# Fitting a helical minibinder to a bacterial GAF domain

How does a small protein grip a surface where hydrophobic groups lie right beside charged ones? The target here, a bacterial GAF domain-containing protein, poses that problem. Its site consists mostly of helices, where leucine, isoleucine and alanine mingle with glutamates and other polar residues, and it is bordered by loops. A binder has to cover the nonpolar parts without leaving polar groups buried and unpaired.

Target sequence: MFHVDTYNGTKEQQYEQVLTQLEALLTGEEDQIANLANAAALLHFFLAEVNWVGFYIWKEEQLVLGPFQGLPACVRIPKGKGVCGTAIEKRETMRIANVHEFPGHIACDANSQSEIVIPMYKDKLIFGVLDIDSPITNRFDEVDERYLKQFADIVQSHL

Starting binder, 63 residues: SSSSSSSSSRRRRRRRRIRKIFFREAKILAKALKELGVSPSVTRQIVLIFLEKAQAILQRLAQ

Here is the predicted structure of the unmutated complex.
Amino acid sequence: MFHVDTYNGTKEQQYEQVLTQLEALLTGEEDQIANLANAAALLHFFLAEVNWVGFYIWKEEQLVLGPFQGLPACVRIPKGKGVCGTAIEKRETMRIANVHEFPGHIACDANSQSEIVIPMYKDKLIFGVLDIDSPITNRFDEVDERYLKQFADIVQSHL
Amino acid sequence: SSSSSSSSSRRRRRRRRIRKIFFREAKILAKALKELGVSPSVTRQIVLIFLEKAQAILQRLAQ
């Protein structure tokens, strides 16, 4: 069984341990759904104070719910709607300190207060997003953004 | 306001490049183990050990 130890060191060092674990976890597995499911599980296990970690996949001109950890969520999110739809429209990471101050926020979980959404690509085409929600405001800082982009890059490289 | 110097950014970029090299080597190792008939489960364990050792090296470079 794939076993990971308790994380050690600074916030940055712990993130680097997670990136190592992610690469090893995805090694030799070709099934996209399996890899996304394991990536969401690993990240949810690592991150404190988050209530949802998962993927939305770009299909038929919208984001459709992919593998995740957390409570049931919105199944479909149109381009330009909510934080996830905005991230796809702008092709930018969206790091939102307070979702209730975000115009057009879609409240898939009433408990979410902050959110980070990172667009993902395969062969230069939009694949979808990595979406992470927290029940506290301002959960995600510049270090989180930097490493979560690298996490997404690793997942992306195994699509 | 102030903060990250160009030396700090260069160190972060260097560590990221080195990590990518180790990930590439891990992929080569995994392919070789697969050709030798090593199970996927054992292969992932070996790759994890390799990358943990590599991460310890990266950690020392950050000091």
């Amino acid at each position: 069984m794939f076993h990971v130890d308790t994380y050690n060191g600074t916030k940055e060092q712990q993130y680097e341990q997670v990136l190592t674990q992610l690469e090893a976890l995805l090694t030799g597995e070709e099934d996209q759904i399996a890899n996304l499911a394991n990536a969401a599980a690993l990240l949810h296990f690592f991150l404190a104070e988050v209530n949802w970690v998962g993927f939305y996949i770009w299909k038929e001109e919208q984001l459709v719910l992919g593998p995740f950890q957390g409570l049931p969520a919105c199944v479909r999110i149109p381009k330009g709607k909510g934080v996830c739809g905005t991230a796809i429209e702008k092709r930018e990471t969206m790091r939102i300190a307070n979702v209730h101050e975000f115009p057009g926020h879609i409240a898939c979980d009433a408990n979410s207060q902050s959110e980070i959404v990172i667009p993902m690509y395969k062969d230069k085409l939009i694949f979808g997003v990595l979406d992470i929600d927290s029940p506290i405001t301002n959960r995600f800082d510049e270090v989180d953004e930097r490493y979560l982009k690298q996490f997404a890059d690793i997942v992306q490289s195994h699509l | 306001s102030s903060s990250s110097s160009s030396s700090s950014s260069r160190r972060r970029r260097r560590r990221r490049r080195i990590r990518k090299i180790f990930f590439r080597e891990a992929k080569i190792l995994a392919k070789a183990l697969k050709e030798l008939g090593v199970s996927p489960s054992v292969t992932r364990q070996i790759v994890l050990i390799f990358l943990e050792k590599a991460q310890a090296i990266l950690q020392r470079l950050a000091q």

All structures and binding outcomes here are computational predictions, and none comes from an assay.

The binder presents two helices to the target. At the outset, its first helix contacts the site through R12, R15, R16, R19, F23 and K27, and its second through R44, V47, L48, L51, Q55 and Q59. Each trial mutates the parent sequence, meaning the best design so far, and is compared with it. Mutations always refer to the binder.

## P40->L

Does the P40->L variant match, exceed or fall short of the parent sequence in binding? It is predicted to match it.

P40, in the binder's second helix, has no lasting contact with the target, whereas leucine reaches target G28 in a loop. Binder R44 also gains a hydrogen bond to the backbone of target L25, while binder R15 loses its salt bridge to target E16. These changes bring no net benefit, and the mutation is not kept.

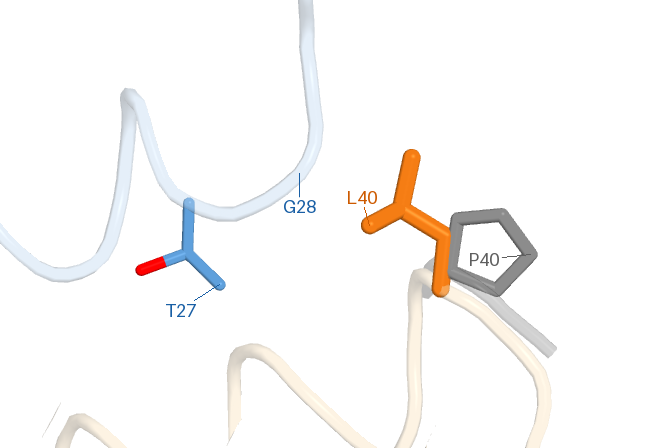
P40->L beside target T27 and G28, with the old side chain in gray, the new one in orange and target residues in blue. Throughout, dashed lines are the polar contacts of just the one model drawn; only those that persist from model to model count as bonds in the text.

## L51->Q

Is complex formation favoured or disfavoured by L51->Q? It is strongly disfavoured in the prediction.

L51, in the second helix, rests against target T20 and E23. With glutamine, no reliable bound arrangement emerges. Although both target residues are polar, their side chains also offer carbon surface, which leucine probably covers better than an amide can. Leucine stays.

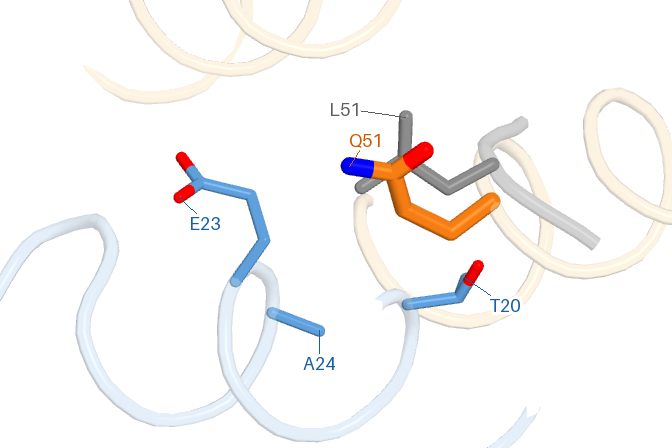
L51->Q with target T20, E23 and A24.

## R12->W/E52->Y

If the R12->W/E52->Y variant were built, would it outbind the parent sequence? Probably not; it is expected to fall far short.

Binder R12 lies against target R146 despite their shared positive charge, and binder E52 only grazes target T20. The aromatic replacements remove that repulsion, yet the variant has no dependable placement on the target. Their bulk or the lost charges may be responsible, but the two mutations cannot be separated. Neither is kept.

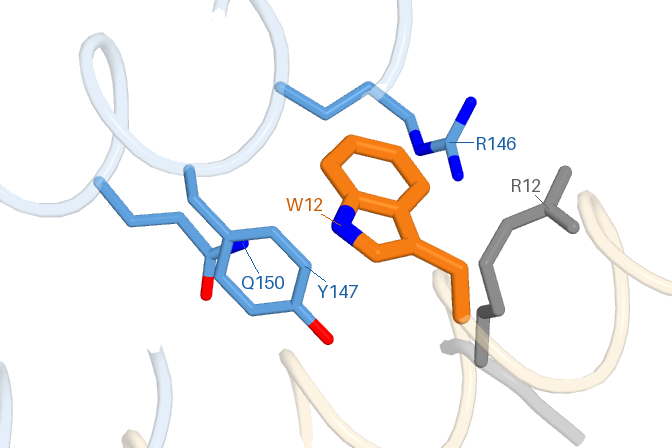
R12->W with target R146, Y147 and Q150.

## F23->H/Q55->W

Does F23->H/Q55->W do anything to binding? Yes, it is predicted to weaken it greatly.

Binder F23 sits against target T20, E23 and I154, while binder Q55 touches and hydrogen-bonds to target E16. Histidine is smaller and more polar than phenylalanine, and tryptophan replaces a flexible amide with a bulky ring. Either could explain why the modelled complex becomes uncertain, and both are dropped.

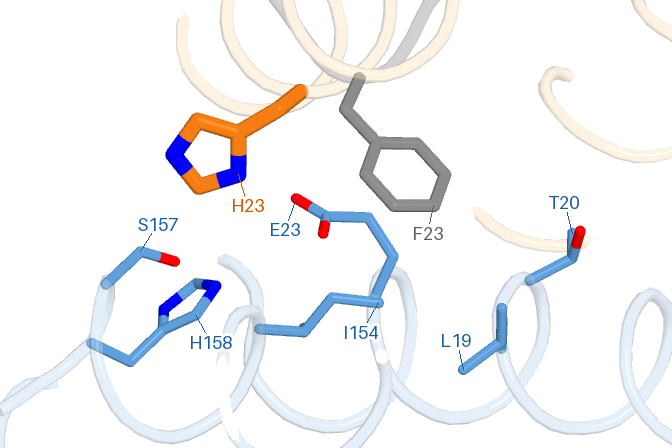
F23->H with target L19, T20, E23, I154, S157 and H158.

## R19->Y/K27->G

Is the binder improved by R19->Y/K27->G? It appears not; computed binding worsens sharply.

In the first helix, R19 hydrogen-bonds to target Q150 and K27 forms a salt bridge with target E23. The variant finds no convincing way to dock. It gives up positive charge beside an acidic target helix, and glycine may also loosen the binder's own helix, though the blame cannot be assigned. The parent sequence stands.

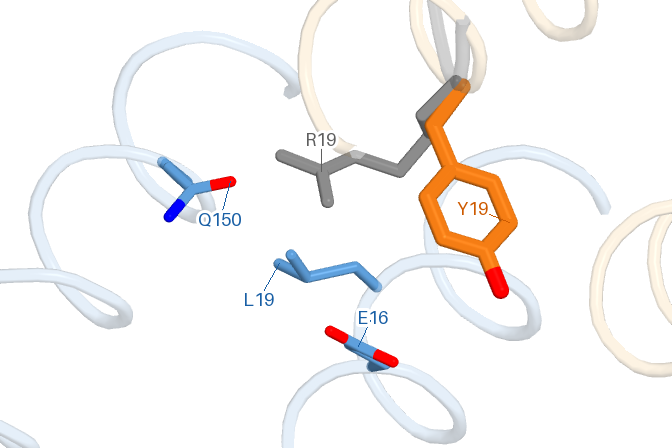
R19->Y with target E16, L19 and Q150.

## R12->E/F23->M

Does R12->E/F23->M preserve, raise or lower binding relative to the parent sequence? It is predicted to lower it.

Glutamate at binder position 12 turns the repulsion with target R146 into a salt bridge. Methionine at position 23 keeps contact with target E23 and I154 but trades T20 for L19, while binder L48 picks up target T20. Losing the rigid ring may cost more than the new charge pair earns, although neither mutation is tested alone. Both are set aside.

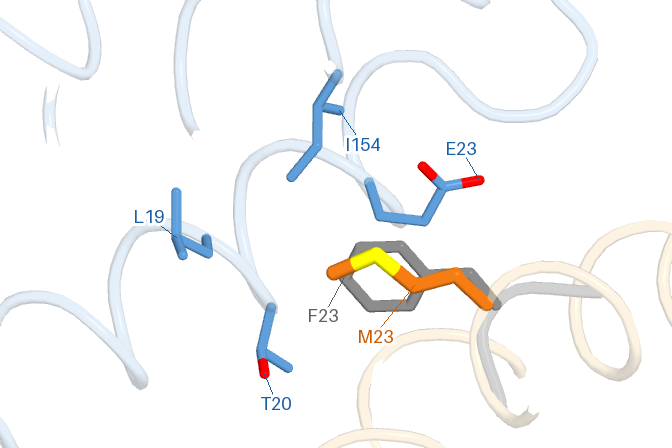
F23->M with target L19, T20, E23 and I154.

## F23->Y

Would F23->Y help or hinder formation of the complex? By the prediction, it would hinder it.

Tyrosine still meets target E23 and I154 but loses target T20, and binder K27 loses its salt bridge to target E23. The only chemical difference is a hydroxyl group, so this spot seems to have little room for extra size or polarity. Phenylalanine stays.

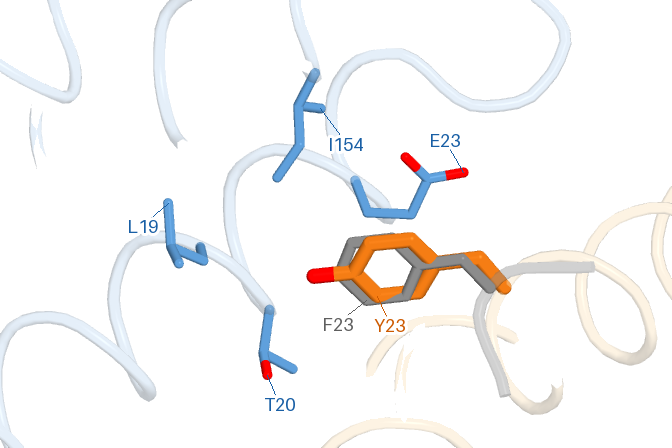
F23->Y with target L19, T20, E23 and I154.

## F23->E/A30->Q

Supposing the F23->E/A30->Q variant were made, would it beat the parent sequence? Probably not; its predicted binding is much poorer.

The variant cannot be placed on the target with any certainty. Binder position 23 now brings a negative charge to where the ring met target I154 and the acidic target E23, a plausible cause. Binder A30 only brushes target T27, but the larger glutamine could also interfere. Neither mutation is carried forward.

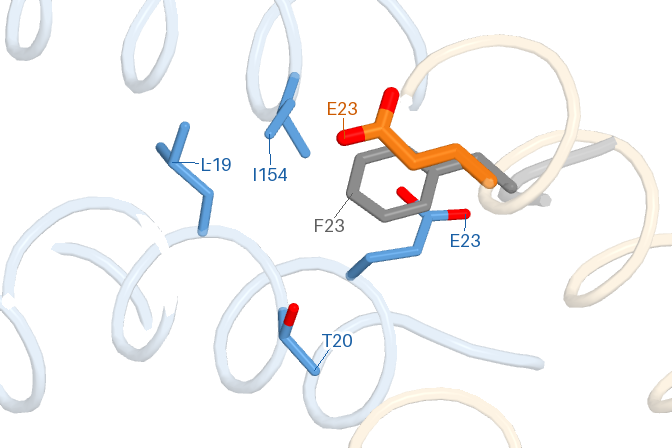
F23->E with target L19, T20, E23 and I154, the variant laid onto the earlier design's pose.

## L48->Q

Does L48->Q make any difference to binding? Yes, it weakens modelled binding severely.

L48, in the second helix, nestles among target F2, Q21 and A24. Glutamine is of similar size, yet leaves no trustworthy complex. The likely reason is that its amide must shed water to enter a largely nonpolar niche. Leucine is retained.

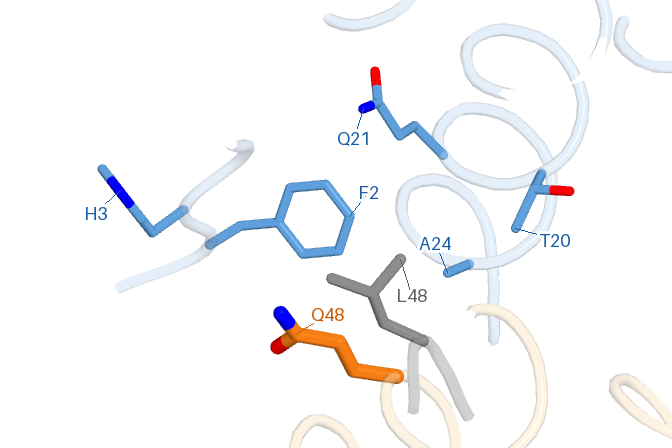
L48->Q with target F2, H3, T20, Q21 and A24, the variant laid onto the earlier design's pose.

## F23->W

Does F23->W make this a better binder? It appears not; predicted binding falls steeply.

Tryptophan remains aromatic and mostly hydrophobic, but the variant has no well-defined position on the target. Its double ring is presumably too large for the space phenylalanine fills among target T20, E23 and I154. Together with the tyrosine result, this suggests that shape matters here as well as hydrophobicity. The mutation is discarded.

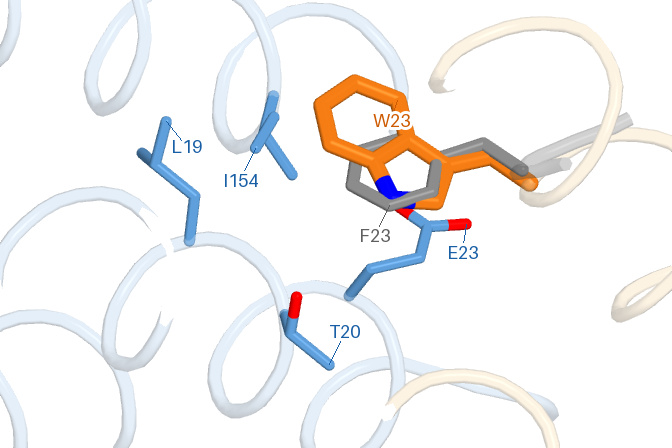
F23->W with target L19, T20, E23 and I154.

## R16->S/F23->M

Does the R16->S/F23->M variant bind as well as the parent sequence, better or worse? It is computed to bind far worse.

Binder R16 lies along target Q150, which the short serine is unlikely to reach, and methionine again replaces the ring beside target I154. No credible complex results. Methionine still allowed docking when paired with R12->E, so either losing R16 adds harm or the earlier salt bridge was compensating. Both mutations are rejected.

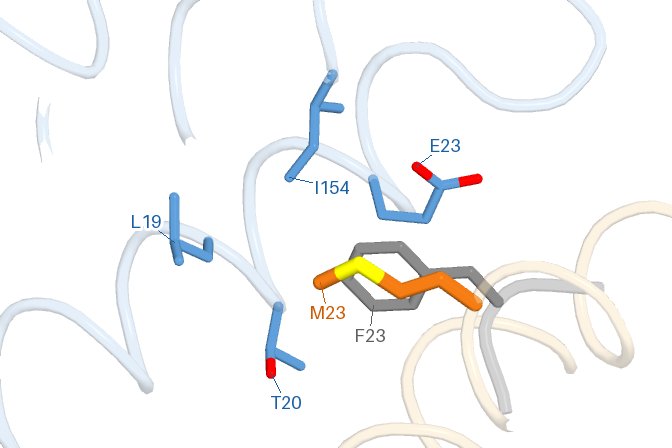
F23->M with target L19, T20, E23 and I154.

## L51->E

Is association with the target favoured or disfavoured by L51->E? It is predicted to be heavily disfavoured.

Leucine's contact with target T20 and E23 gives way to an uncertain arrangement. Repulsion from target E23 may contribute, but neutral glutamine fares badly here too, so the loss of a hydrophobic side chain is the simpler explanation for both. L51 remains.

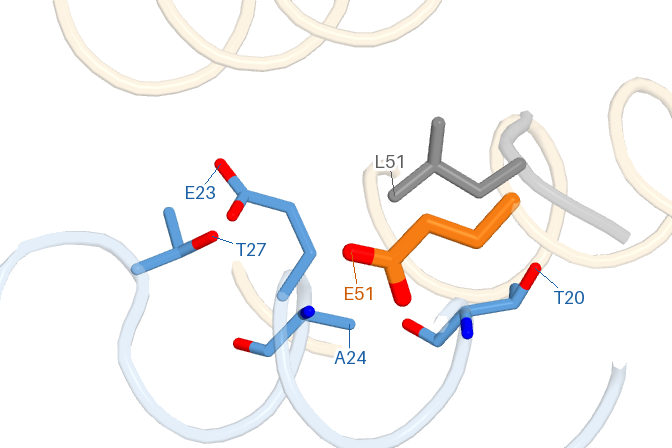
L51->E with target T20, E23, A24 and T27, the variant laid onto the earlier design's pose.

## A62->V

If the A62->V variant were built, would it bind better than the parent sequence? Most likely yes, according to the prediction.

Position 62 lies near the binder's C-terminus, and neither alanine nor valine makes steady contact with the target. Elsewhere, binder R15 loses its salt bridge to target E16. The contacts do not explain the gain. This variant becomes the parent sequence.

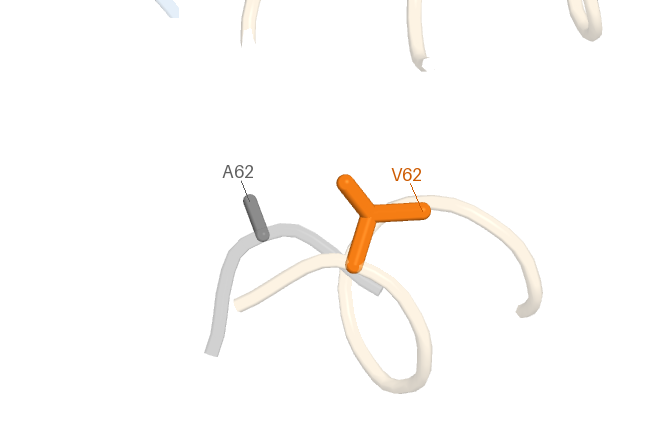
A62->V, with no target residue close enough to be drawn.

## K27->R/P40->L

Does K27->R/P40->L affect binding at all? Yes, it is predicted to strengthen it.

In the current parent sequence, binder K27 only skims target E23 and H158. Arginine forms a salt bridge with target E23, hydrogen-bonds to target S157 and H158, and lies against that histidine. Binder L40 again reaches target G28, while binder R44 loses its close packing with target L25.

P40->L alone was neutral earlier, so arginine is the likelier source of the gain, its broad guanidinium group serving several partners at once. It is not tested alone, however. Both mutations join the parent sequence.

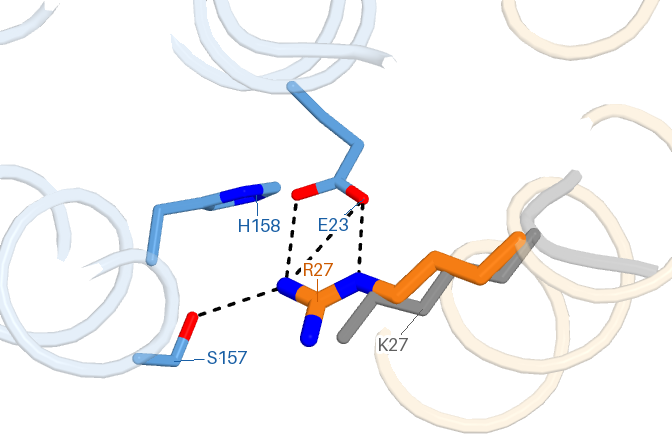
K27->R with target E23, S157 and H158.

## T43->Y

Is the binder improved by T43->Y? It appears not; computed binding is far weaker.

T43, in the second helix, makes only glancing contact with target T27. With tyrosine, the binder has no reliable placement. A large ring may crowd the target loop, so a light contact need not mean there is space to fill. Threonine stays.

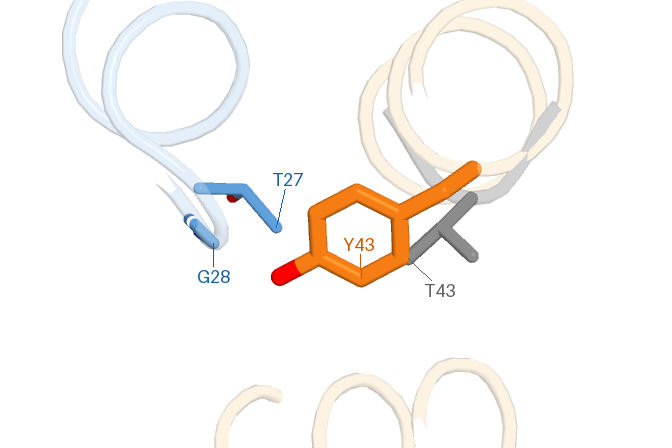
T43->Y with target T27 and G28, the variant laid onto the earlier design's pose.

## Q59->D

Does the Q59->D variant equal, surpass or trail the parent sequence in binding? It is expected to equal it.

Binder Q59 by now has only a faint contact with target Q13. Aspartate puts a negative charge near target E16, but salt bridges appear between binder R15 and target E16 and between binder R16 and target D153. These effects may offset one another, and the mutation is not adopted.

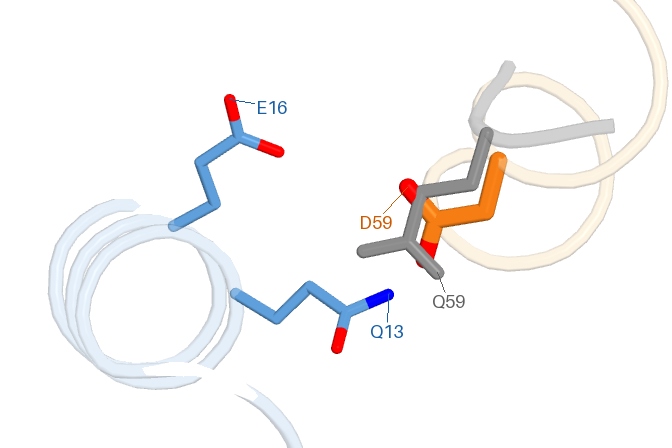
Q59->D with target Q13 and E16.

## A54->G

Is complex formation favoured or disfavoured by A54->G? Neither; it is essentially unaffected in the prediction.

Neither residue at this second-helix position holds a contact with the target. Glycine generally destabilizes helices, but no such cost is evident here. With nothing gained, alanine is kept.

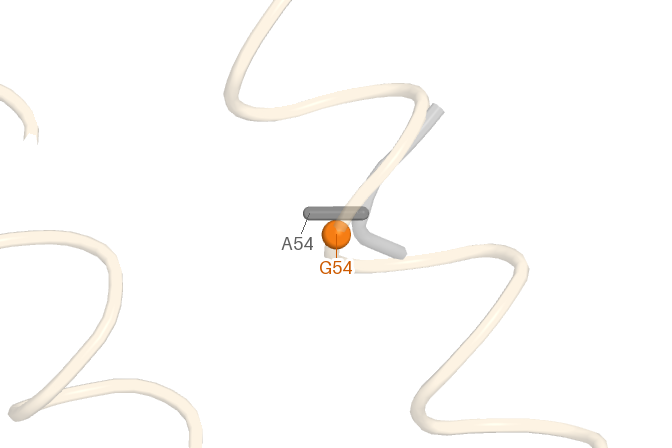
A54->G, with no target residue close enough to be drawn.

## R44->Q/L58->I

Assuming the R44->Q/L58->I variant were made, would it beat the parent sequence at binding? The prediction says it most likely would.

Binder R44 hydrogen-bonds to the backbone of target L25 and T27 and leans on T27. Glutamine keeps the hydrogen bonds without that packing, showing that a neutral amide can serve these backbone groups. Binder position 58 stays clear of the target with either side chain, and binder F23 loses contact with target T20. No new contact accounts for the gain, and neither mutation can be credited alone. Both are carried forward.

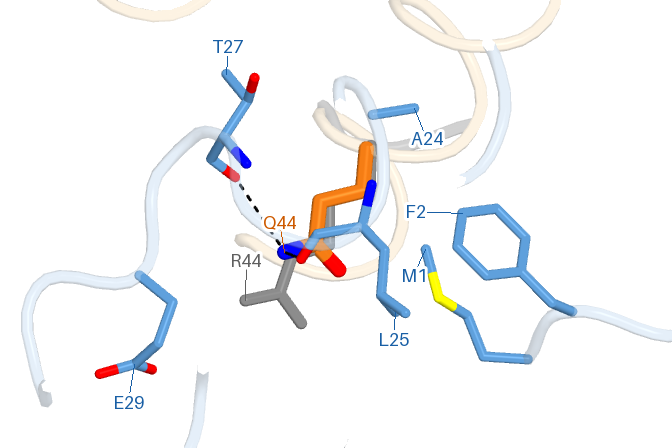
R44->Q with target M1, F2, A24, L25, T27 and E29.

## What this target wants from a binder

The best design carries K27->R/P40->L/R44->Q/L58->I/A62->V. It is predicted to bind far better than the starting binder, with a confidently modelled interface.

Final binder sequence: SSSSSSSSSRRRRRRRRIRKIFFREARILAKALKELGVSLSVTQQIVLIFLEKAQAIIQRLVQ

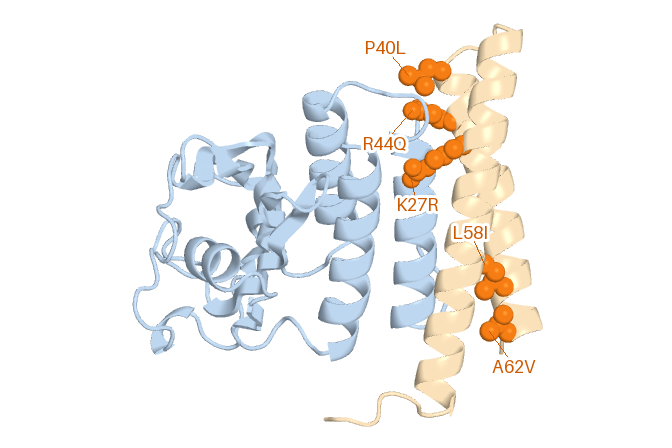
The whole final complex, with the target in pale blue, the binder in pale orange and side chains that differ from the start as orange spheres.

The predictions favour a hydrophobic centre with a close fit. Binder F23 meets target E23 and I154, L48 meets target F2, T20, Q21 and A24, and L51 meets target T20 and E23. Binder V47 adjoins them against target A24, though it is never varied.

Around that centre, they favour long polar side chains. Binder R27 links target E23 to S157 and H158, binder R19 engages target E16 and Q150, and binder Q44 hydrogen-bonds to the backbone of target L25 and T27. Binder R16 and Q55 rest against target Q150 and E16, respectively, although their individual value is untested. Binder V62 and I58 arrive with predicted gains that no direct contact explains.

The predictions argue against polar replacements at binder positions 48 and 51, a larger ring at 23 and a bulky aromatic at 43. Smaller or charged residues at 23 also fare poorly, though they are only tried in pairs of mutations. An added contact or salt bridge is not enough in itself, and the variants predicted to bind better all leave F23, L48 and L51 in place.